Nanobody design against holo-[acyl-carrier-protein] synthase

The target, holo-[acyl-carrier-protein] synthase from a Gammaproteobacteria bacterium: MKILGTGIDIVEISRIAKSYERFSENFASKILHDDELIELKNSIDKVSFLAKRFAVKEAFSKALGTGIRDNVHWCKMYVRHDEKGKPILKFTDEFAQEILAEKLDVHISISDEKKYVVAQALIIEKAT

The starting nanobody, numbered sequentially along its chain: QVQLQESGGGLVQPGGSLRLSCAASGSISGILAMGWYRQVPGKERELVATIMSDGKKEFADSARGRFTISRGNAKNTVYLQMNNLKPEDTAVYYCWSENLFFPDGETWGQGTQVTVSS

In silico complex, binder last:
Amino acid sequence: MKILGTGIDIVEISRIAKSYERFSENFASKILHDDELIELKNSIDKVSFLAKRFAVKEAFSKALGTGIRDNVHWCKMYVRHDEKGKPILKFTDEFAQEILAEKLDVHISISDEKKYVVAQALIIEKAT
Amino acid sequence: QVQLQESGGGLVQPGGSLRLSCAASGSISGILAMGWYRQVPGKERELVATIMSDGKKEFADSARGRFTISRGNAKNTVYLQMNNLKPEDTAVYYCWSENLFFPDGETWGQGTQVTVSS
Repeated sequence: MKILGTGIDIVEISRIAKSYERFSENFASKILHDDELIELKNSIDKVSFLAKRFAVKEAFSKALGTGIRDNVHWCKMYVRHDEKGKPILKFTDEFAQEILAEKLDVHISISDEKKYVVAQALIIEKAT
Repeated sequence: QVQLQESGGGLVQPGGSLRLSCAASGSISGILAMGWYRQVPGKERELVATIMSDGKKEFADSARGRFTISRGNAKNTVYLQMNNLKPEDTAVYYCWSENLFFPDGETWGQGTQVTVSS
């Protein structure tokens, strides 16, 4: 088992607010999976929701080490929460098959304050 | 990063027309909007027109009805068609883009001069 990558991202919430205010669903749809777009519609604090998803997906992209920010892959991943409220990054379609084929185990953490969201991603190679 | 390449500025008589073009390159997948701002010496840059990646358009009041904005076939090129030009439209016109990825944020071209004079 070995660590393949780590990533961290910090997001200023007011910048998300500006982007969402101006670009609305055009902004959200570049970040969110379809299930997360439904979740956003029902969210009380939409800007905070978007900021957390942006930070997590950016942190994961950094951990993966691609160097290219590709919103197509961002729409193929989403955040679920377990029974204890722990966030878990999930993947769909061919992206999910890539994660499985590479035997990647992905761990995320999210924290926020009034002005900022911080997210971390850790990518480990699964034991066989 | 996004890079913007402008062209199409120049000298035109009042009532004339001019077409500006802007091509984006680099990290273009994250572009949310492209458009045009203008600046008269001694004043702040002001919005002229924008077009979002979904095709939604915004216009300043001074441009509404006279200017149109469109995307080229490649989708990373934006055109500003300026009709019925007036001396007060004389300015440096800057291509502008907004990007999803915050370190790249707003990007500006080098500017192209538009002069409306007899």

All structures and binding effects described here are computed predictions rather than measurements.

1. What happens when the binder's Leu32, in CDR1, changes to Arg? The variant is expected to be a weaker binder than the starting design, which remains the reference. Leu32 lies against Phe23, Phe27 and Lys30 on a helical part of the target, and its backbone hydrogen-bonds to the target's Asn26. With Arg, the binder cannot be placed reliably. A positive charge probably suits neither the aromatic rings nor the nearby lysine.

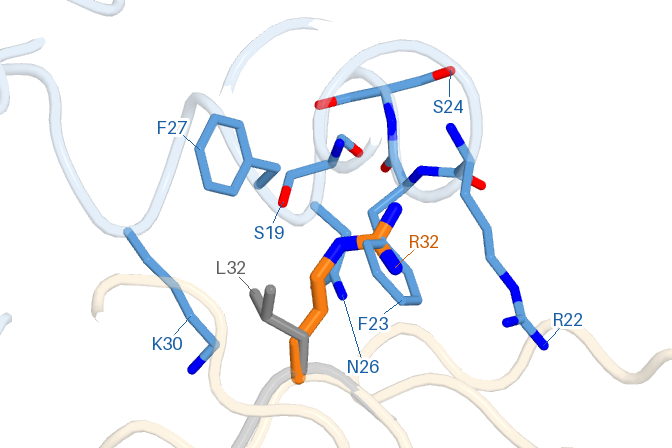
Leu32 to Arg, with the variant laid onto the earlier pose near the target's Phe23, Phe27 and Lys30 (old side chain gray, new one orange, target residues blue). Only one of the repeated predictions is pictured each time, with dashes for its possible hydrogen bonds; only those that persist from model to model count as bonds in the text.

2. How does the binder respond to Ser53 to Asn, in CDR2? The change is computed to be neutral and is not kept. Ser53 hydrogen-bonds to the target's Asn26, whereas Asn53 only grazes Asn26 and Lys30. The binder's Leu32 also loses its backbone bond to Asn26, but its Asp54 gains a hydrogen bond there, which may compensate.

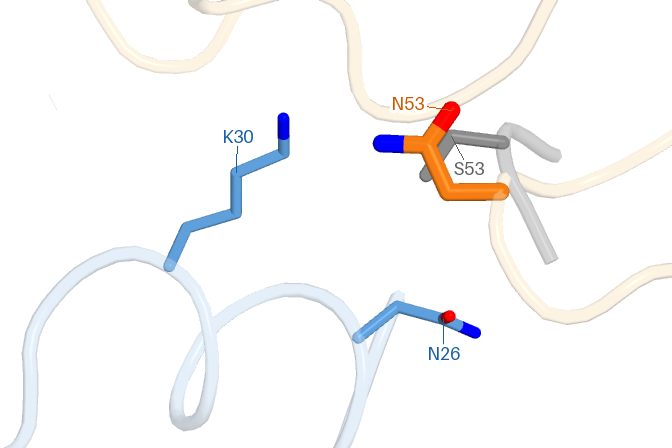
Ser53 to Asn, beside the target's Asn26 and Lys30.

3. What comes of pairing Leu32 to Ile with Ser53 to Leu? The modelled interface is about as good as before, so the reference stays. Ile32 keeps the nonpolar contacts with the target's Phe23, Phe27 and Lys30, though not the backbone bond to Asn26. Leu53 rests against Lys30 and bonds to Asn26 through its backbone. Elsewhere in the binder, Asp54 gains hydrogen bonds to Asn26, and Phe102 leaves the target's Ile16. The gains and losses appear to balance.

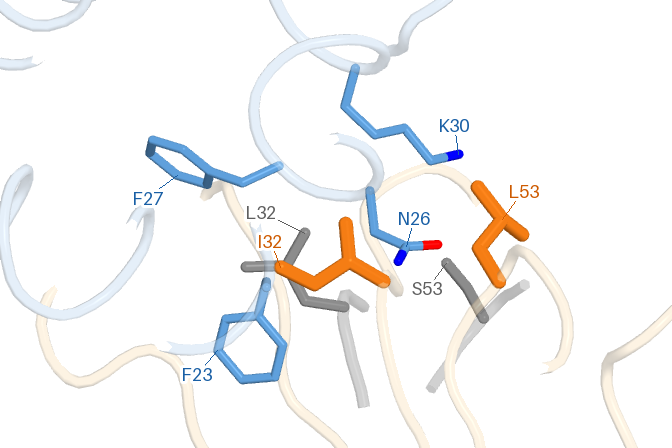
Leu32 to Ile and Ser53 to Leu, with the target's Phe23, Asn26, Phe27 and Lys30.

4. What is the effect of Leu100 to Val, in CDR3? The modelled interface improves, and this variant becomes the reference. Leu100 touches the target's Phe27, Ile31 and Phe54. Val100 keeps Phe27 and Ile31 but exchanges Phe54 for Lys30. The shorter, branched side chain may fit this largely nonpolar patch more comfortably. The contacts alone do not explain the gain, however, since the binder's Phe102 also loses touch with the target's Arg15, Ile16 and Phe54 in this model.

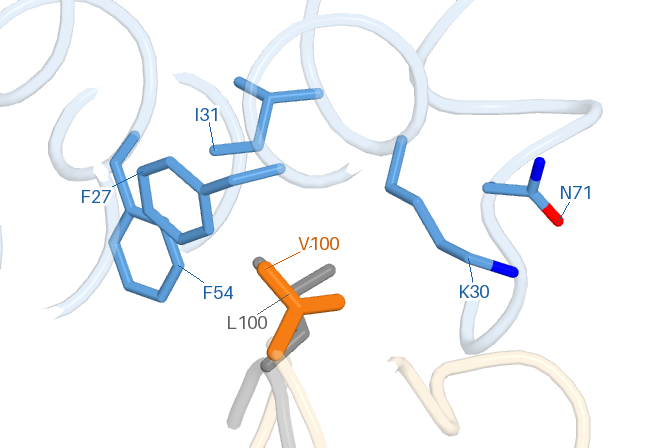
Leu100 to Val, among the target's Phe27, Lys30, Ile31 and Phe54.

5. How do Ala33 to Tyr, in CDR1, and Trp96 to Tyr, in CDR3, fare together? The pair is strongly disfavored by the calculation and is dropped. In the reference, Ala33 sits against the target's Phe23 and Trp96 against its Arg22, while the variant has no dependable binding position. Tyr may be too large for the space Ala occupies, or may cover Arg22 less well than the broad Trp ring. This round cannot separate those possibilities.

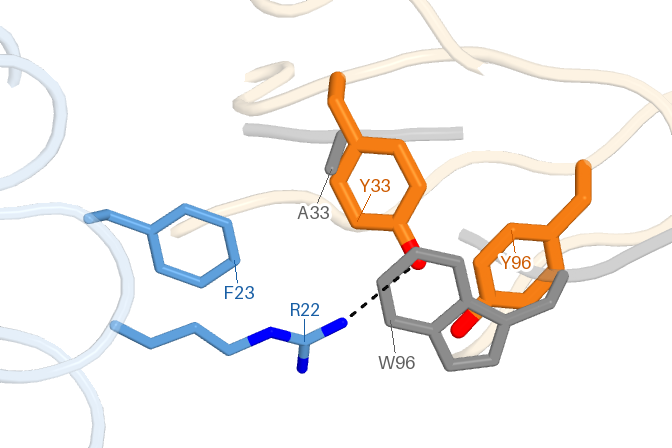
Ala33 to Tyr and Trp96 to Tyr, with the target's Arg22 and Phe23.

6. What follows from combining Ser29 to Asp, Ser53 to Asp, Glu98 to Asn and Pro103 to Val, across all three CDRs? Predicted binding is essentially unchanged, and none of them is kept. Asp53 forms a salt bridge with the target's Lys30, which Ser53 only brushes in the current reference. Asp29 retains the backbone hydrogen bond that Ser29 makes to Lys30, but puts a negative charge beside the target's Asp70. Asn98 touches the target's Phe23 as Glu did, and Val103 gives up Pro's backbone bond to the target's Arg15. The new attraction may be offset by the repulsion and the lost bond.

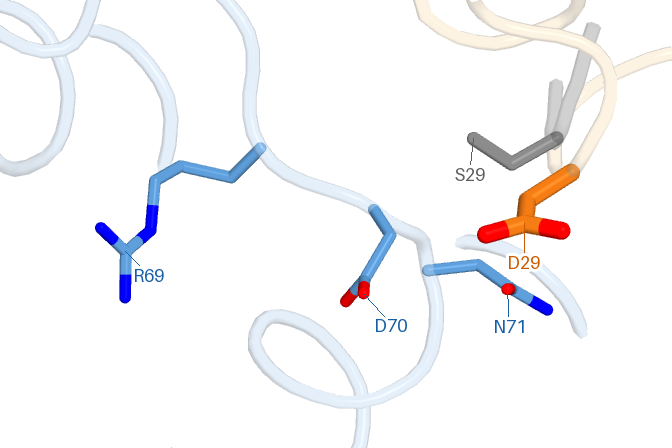
Ser29 to Asp, near the target's Arg69, Asp70 and Asn71.

7. What about Met52 to Gln, in CDR2, with Phe101 to Tyr, in CDR3? This variant is expected to be a stronger binder, and both changes pass into the reference. Gln52 preserves Met's contact with the target's Phe23, and its amide adds a hydrogen bond to Asn26. Phe101 touches the target's Arg69, Asp70, Asn71 and Trp74, of which Tyr101 keeps only Trp74 in this model. The added bond is a plausible source of the gain, but neither change is tested alone.

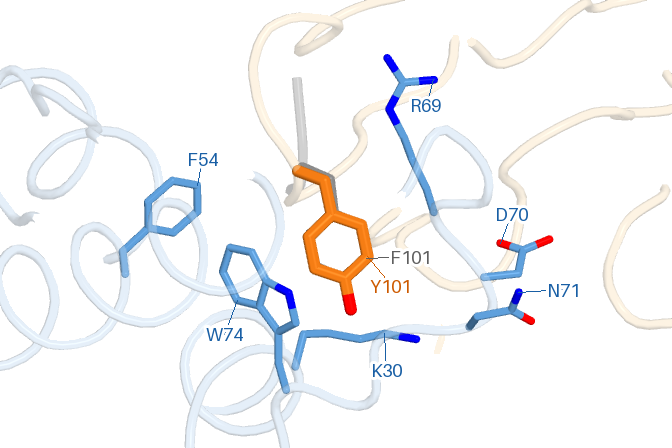
Phe101 to Tyr, with the target's Arg69, Asp70, Asn71 and Trp74.

8. What results from Gly26 to Tyr, Ser27 to Asn and Ile28 to Val in CDR1, together with Val100 to Phe? The modelled interface deteriorates sharply, and the reference stands. The three CDR1 positions make no lasting contact with the target before or after, apart from Asn27 skimming Arg69. Phe100 keeps Val's partners on the target, reaches Phe54 and Trp74 too, and forms a backbone hydrogen bond to Arg15. More contact is thus no guarantee of a better prediction. The ring may crowd the site, or losing the flexible Gly may strain CDR1, but the contacts do not reveal the cause.

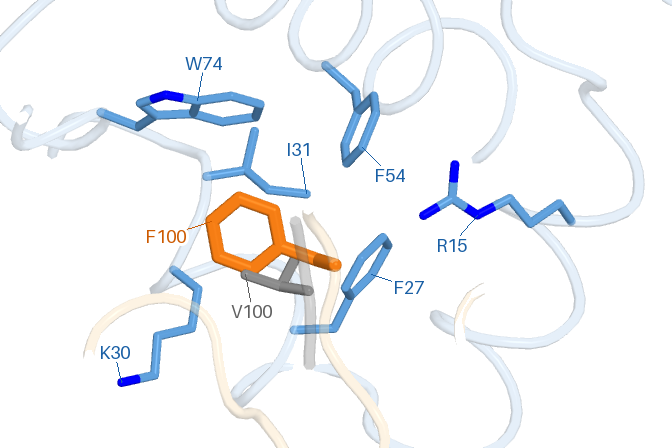
Val100 to Phe, amid the target's Phe27, Ile31, Phe54 and Trp74.

9. How does the design take Ile28 to Val along with Glu98 to Pro? The calculation shows no real preference, so neither is adopted. Position 28 stays clear of the target, and Pro98 meets the target's Phe23 just as Glu98 does. A hydrogen bond from the binder's framework Tyr37 to the target's Arg22 disappears at little apparent cost. Together with Asn98 in round 6, this suggests that position 98 needs no charge. It also makes Val28 an unlikely culprit in round 8.

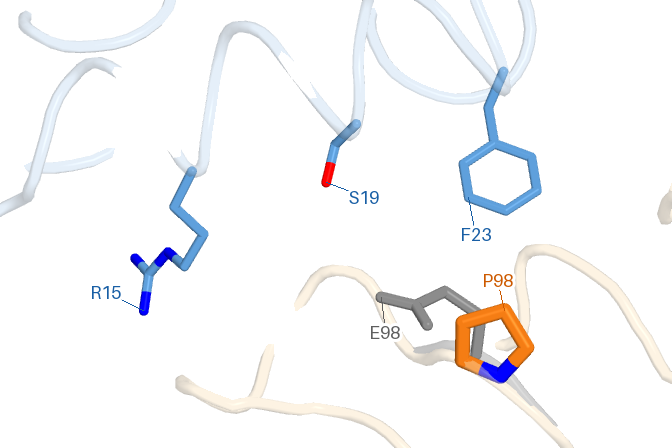
Glu98 to Pro, near the target's Arg15, Ser19 and Phe23.

10. What do Ser29 to Gln and Val100 to Asp do in combination? They are computed to be highly unfavorable and are discarded. The reference has Ser29 bonded through its backbone to the target's Lys30, and Val100 nestled against Phe27, Lys30 and Ile31. The variant's placement is too uncertain to assign contacts. Burying a carboxylate beside Phe27 and Ile31 would mean stripping away its water, a likely penalty, although Gln29 may contribute.

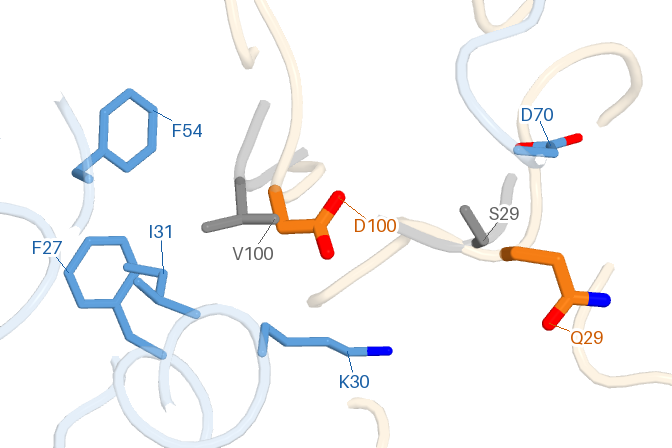
Val100 to Asp and Ser29 to Gln, with the variant laid onto the earlier pose near the target's Phe27, Lys30, Ile31 and Asp70.

11. Where do Gly26 to Leu, Leu32 to Phe, Asp54 to Pro and Gly105 to Ala lead? The result is expected to be a much weaker binder and is set aside. In the reference, Gly26 is off the interface, Leu32 fits against the target's Phe23, Asn26, Phe27 and Lys30, Asp54 touches Asn26, and Gly105 lightly meets Arg15. No convincing complex emerges for the variant. Phe32 could be too bulky, while adding a proline and removing two glycines could restrict the shapes of all three loops.

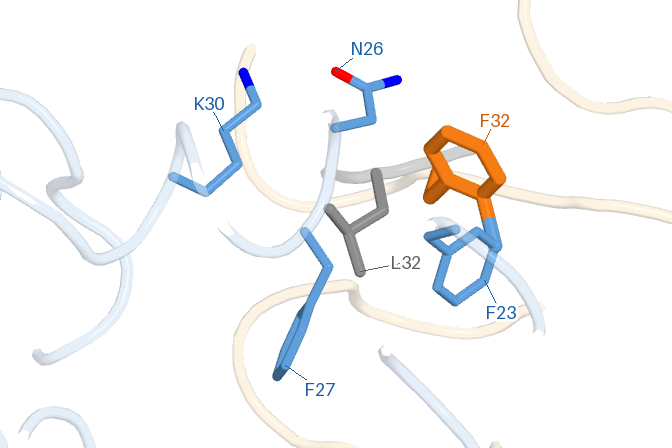
Leu32 to Phe, with the target's Phe23, Asn26, Phe27 and Lys30.

12. What happens with Ser29 to Lys and Leu32 to Tyr, both in CDR1? The calculation heavily disfavors them, and the reference is retained. The original residues both contact the target's Lys30, with Leu32 also lying against Phe23 and Phe27, but the variant finds no reliable placement. As in round 11, an aromatic ring at position 32 may overfill a space suited to Leu. Lys29 also brings positive charge near Lys30, so the cause remains open.

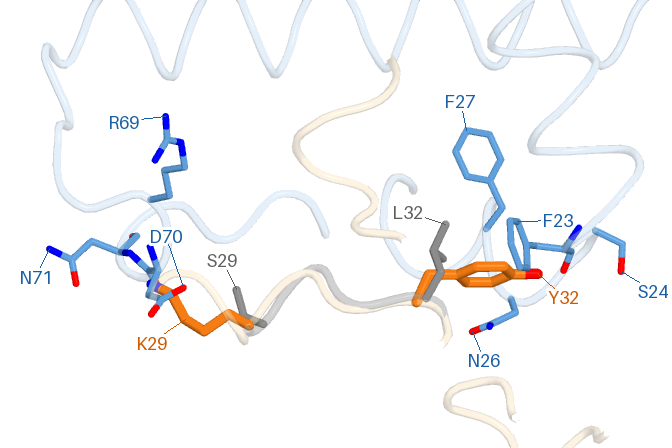
Ser29 to Lys and Leu32 to Tyr, with the variant laid onto the earlier pose near the target's Phe23, Phe27, Arg69 and Asp70.

13. How does Ser53 to Tyr fare alongside Phe102 to Glu, in CDR3? The modelled interface deteriorates greatly, and neither is kept. In the current reference, Phe102 again lies against the target's Arg15, Ile16 and Phe54. Glu102 makes only a glancing contact with Arg15, without a salt bridge. Tyr53 loses Ser's hydrogen bond to the target's Asn26 and merely brushes Lys30. The binder's Leu32 and Gln52 also lose their bonds to Asn26, and its Tyr37 the bond to Arg22. Both lost nonpolar contact and disrupted hydrogen bonding probably matter.

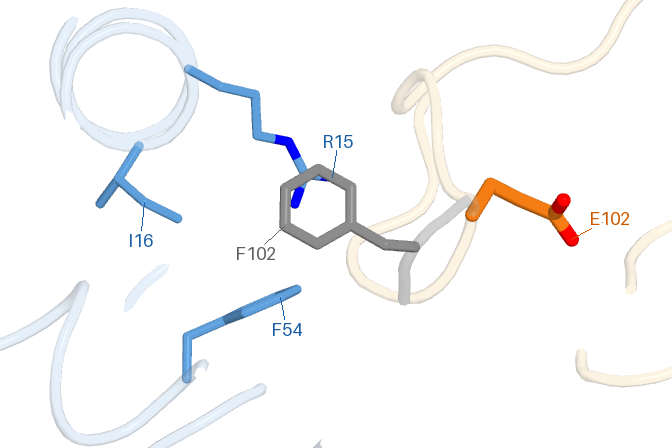
Phe102 to Glu, with the target's Arg15, Ile16 and Phe54.

14. What is the outcome of Ser27 to Gly plus Tyr101 to Glu? The pair is computed to be unfavorable and is not carried forward. Position 27 has no persistent target contact either way. Tyr101 rests against the target's Trp74, whereas Glu101 finds no stable partner. Losing the contact between aromatic rings is the simplest reading, though Gly27 could also loosen CDR1.

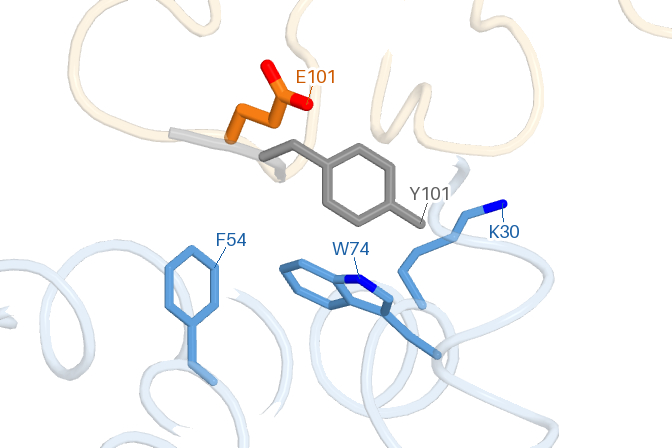
Tyr101 to Glu, with the target's Lys30, Phe54 and Trp74.

15. What does Asp54 to Asn, in CDR2, do by itself? The variant is expected to bind about as well as the reference, which stays in place. Both side chains, similar in size and shape, lie against the target's Asn26. The negative charge therefore seems dispensable here.

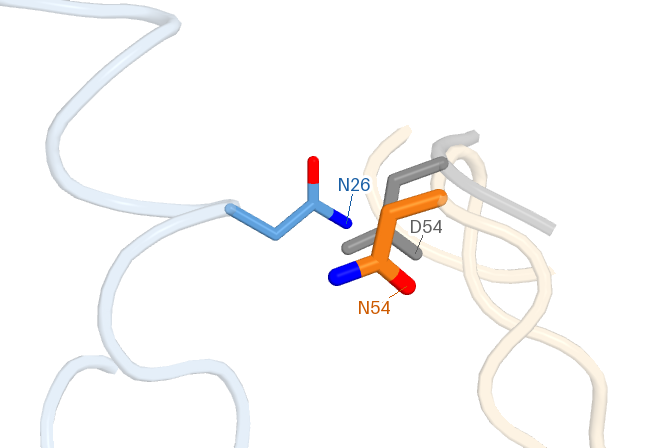
Asp54 to Asn, beside the target's Asn26.

16. What comes of Ser29 to Gly with Leu32 to Thr? A far weaker binder is predicted, and the changes are dropped. With no trustworthy position for the variant, neither Ser29's backbone bond to the target's Lys30 nor Leu32's contacts can be followed. Thr is branched like the Ile tolerated in round 3, but is smaller and polar, so it may cover the target's Phe23 and Phe27 poorly. Gly29 may add unhelpful flexibility.

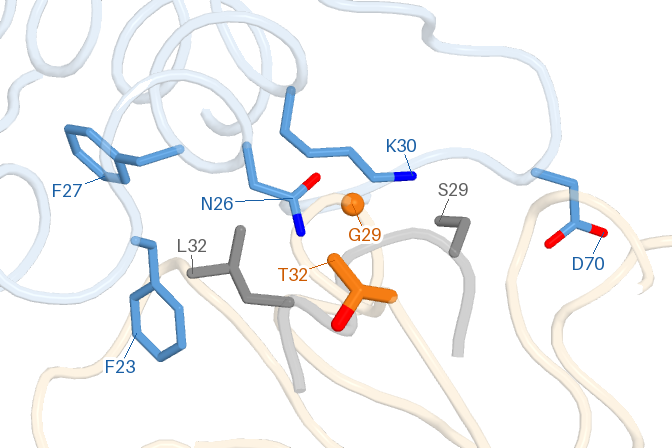
Leu32 to Thr and Ser29 to Gly, with the target's Phe23, Phe27, Lys30 and Asp70.

17. How does CDR3 respond to Asn99 to Thr, Phe102 to Val, Pro103 to His and Asp104 to Glu? The set is favored by the calculation, and all four enter the reference. Val102 keeps Phe's contacts with the target's Ile16 and Phe54, adds Phe27, and meets Arg15 through a backbone hydrogen bond. Pro103 and Asp104 have no lasting target contacts in the preceding reference, but their replacements do. His103 reaches a target strand, hydrogen-bonding to Asp9 and the backbone of Ile10, and also lies against the target's Val11, Phe54 and Glu58. The longer Glu104 forms a salt bridge with the target's Arg69, while position 99 stays off the interface. The smaller Val may let the loop settle where His and Glu can find polar partners, but no single change can be credited.

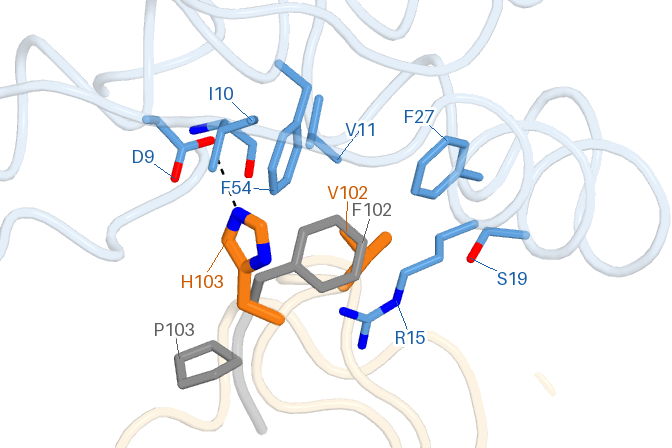
Phe102 to Val and Pro103 to His, with the old binder laid onto the new pose near the target's Asp9, Ile10, Val11, Arg15 and Phe54.

18. What follows from Ser29 to Arg, Leu32 to Asp, Tyr101 to Val and Val102 to Ile? The combination is computed to be very unfavorable, leaving the reference as it is. The variant cannot be positioned with confidence. Asp32 would put a charge against the target's Phe23 and Phe27, and Arg29 would sit near its Lys30. Val101 lacks the ring and hydroxyl of Tyr101, which in the reference now touches the target's Arg69 and Trp74 and hydrogen-bonds to the Arg69 backbone. These likely costs obscure any effect of the modest enlargement at position 102.

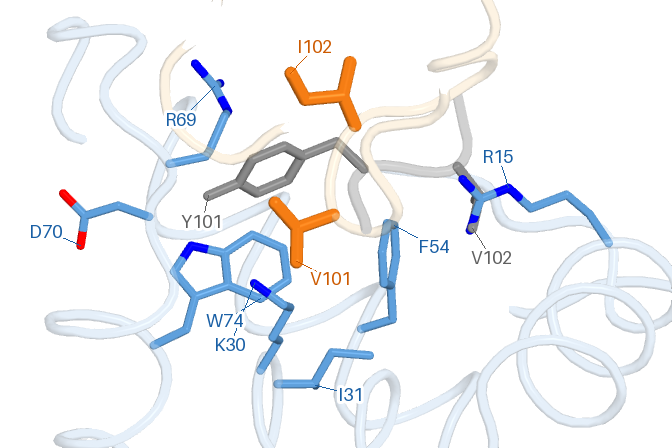
Tyr101 to Val and Val102 to Ile, with the target's Arg15, Phe54, Arg69 and Trp74.

The best design overall comes from round 17. It carries Met52 to Gln, Asn99 to Thr, Leu100 to Val, Phe101 to Tyr, Phe102 to Val, Pro103 to His and Asp104 to Glu. Its interface is modelled with confidence, and it is expected to be a much stronger binder than the starting design.

Its sequence: QVQLQESGGGLVQPGGSLRLSCAASGSISGILAMGWYRQVPGKERELVATIQSDGKKEFADSARGRFTISRGNAKNTVYLQMNNLKPEDTAVYYCWSETVYVHEGETWGQGTQVTVSS

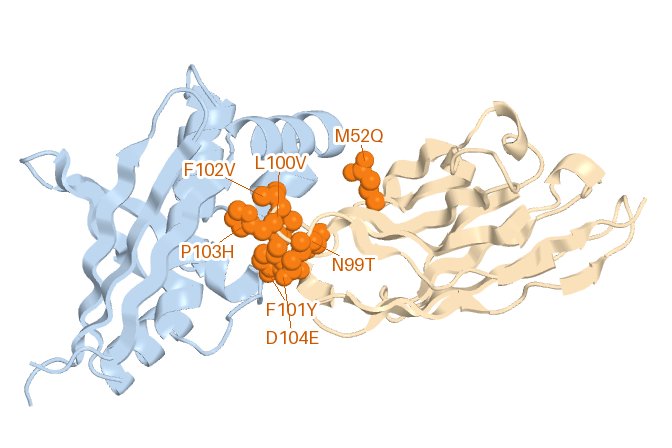
The whole final complex, with the target pale blue, the binder pale orange and the side chains that differ from the start as orange spheres.

For this target, the predictions favor medium-sized aliphatic side chains over the nonpolar patch formed by its Phe23, Phe27, Ile31, Ile16 and Phe54. In the binder, that means Leu or perhaps Ile at 32, Val at 100 and Val at 102. They also favor an aromatic residue at 101, against the target's Trp74, and retaining Ala33 and Trp96 against its Phe23 and Arg22.

Around that patch, the favored design supplies matching polar groups. The binder's Gln52 and Ser53 bond to the target's Asn26, His103 to its Asp9 and Ile10, and Ser29 to its Lys30. Salt bridges link the binder's Glu104 to the target's Arg69, and the binder's Glu58 to the target's Arg22. Binder positions 53, 54 and 98 tolerate some variety.

The predictions argue against charged residues at binder positions 32, 100, 101 and 102, and against bulky rings at 32, 33, 53 and 100. Of these warnings, only Arg32 rests on a change made alone, and the rest are inferred from combinations.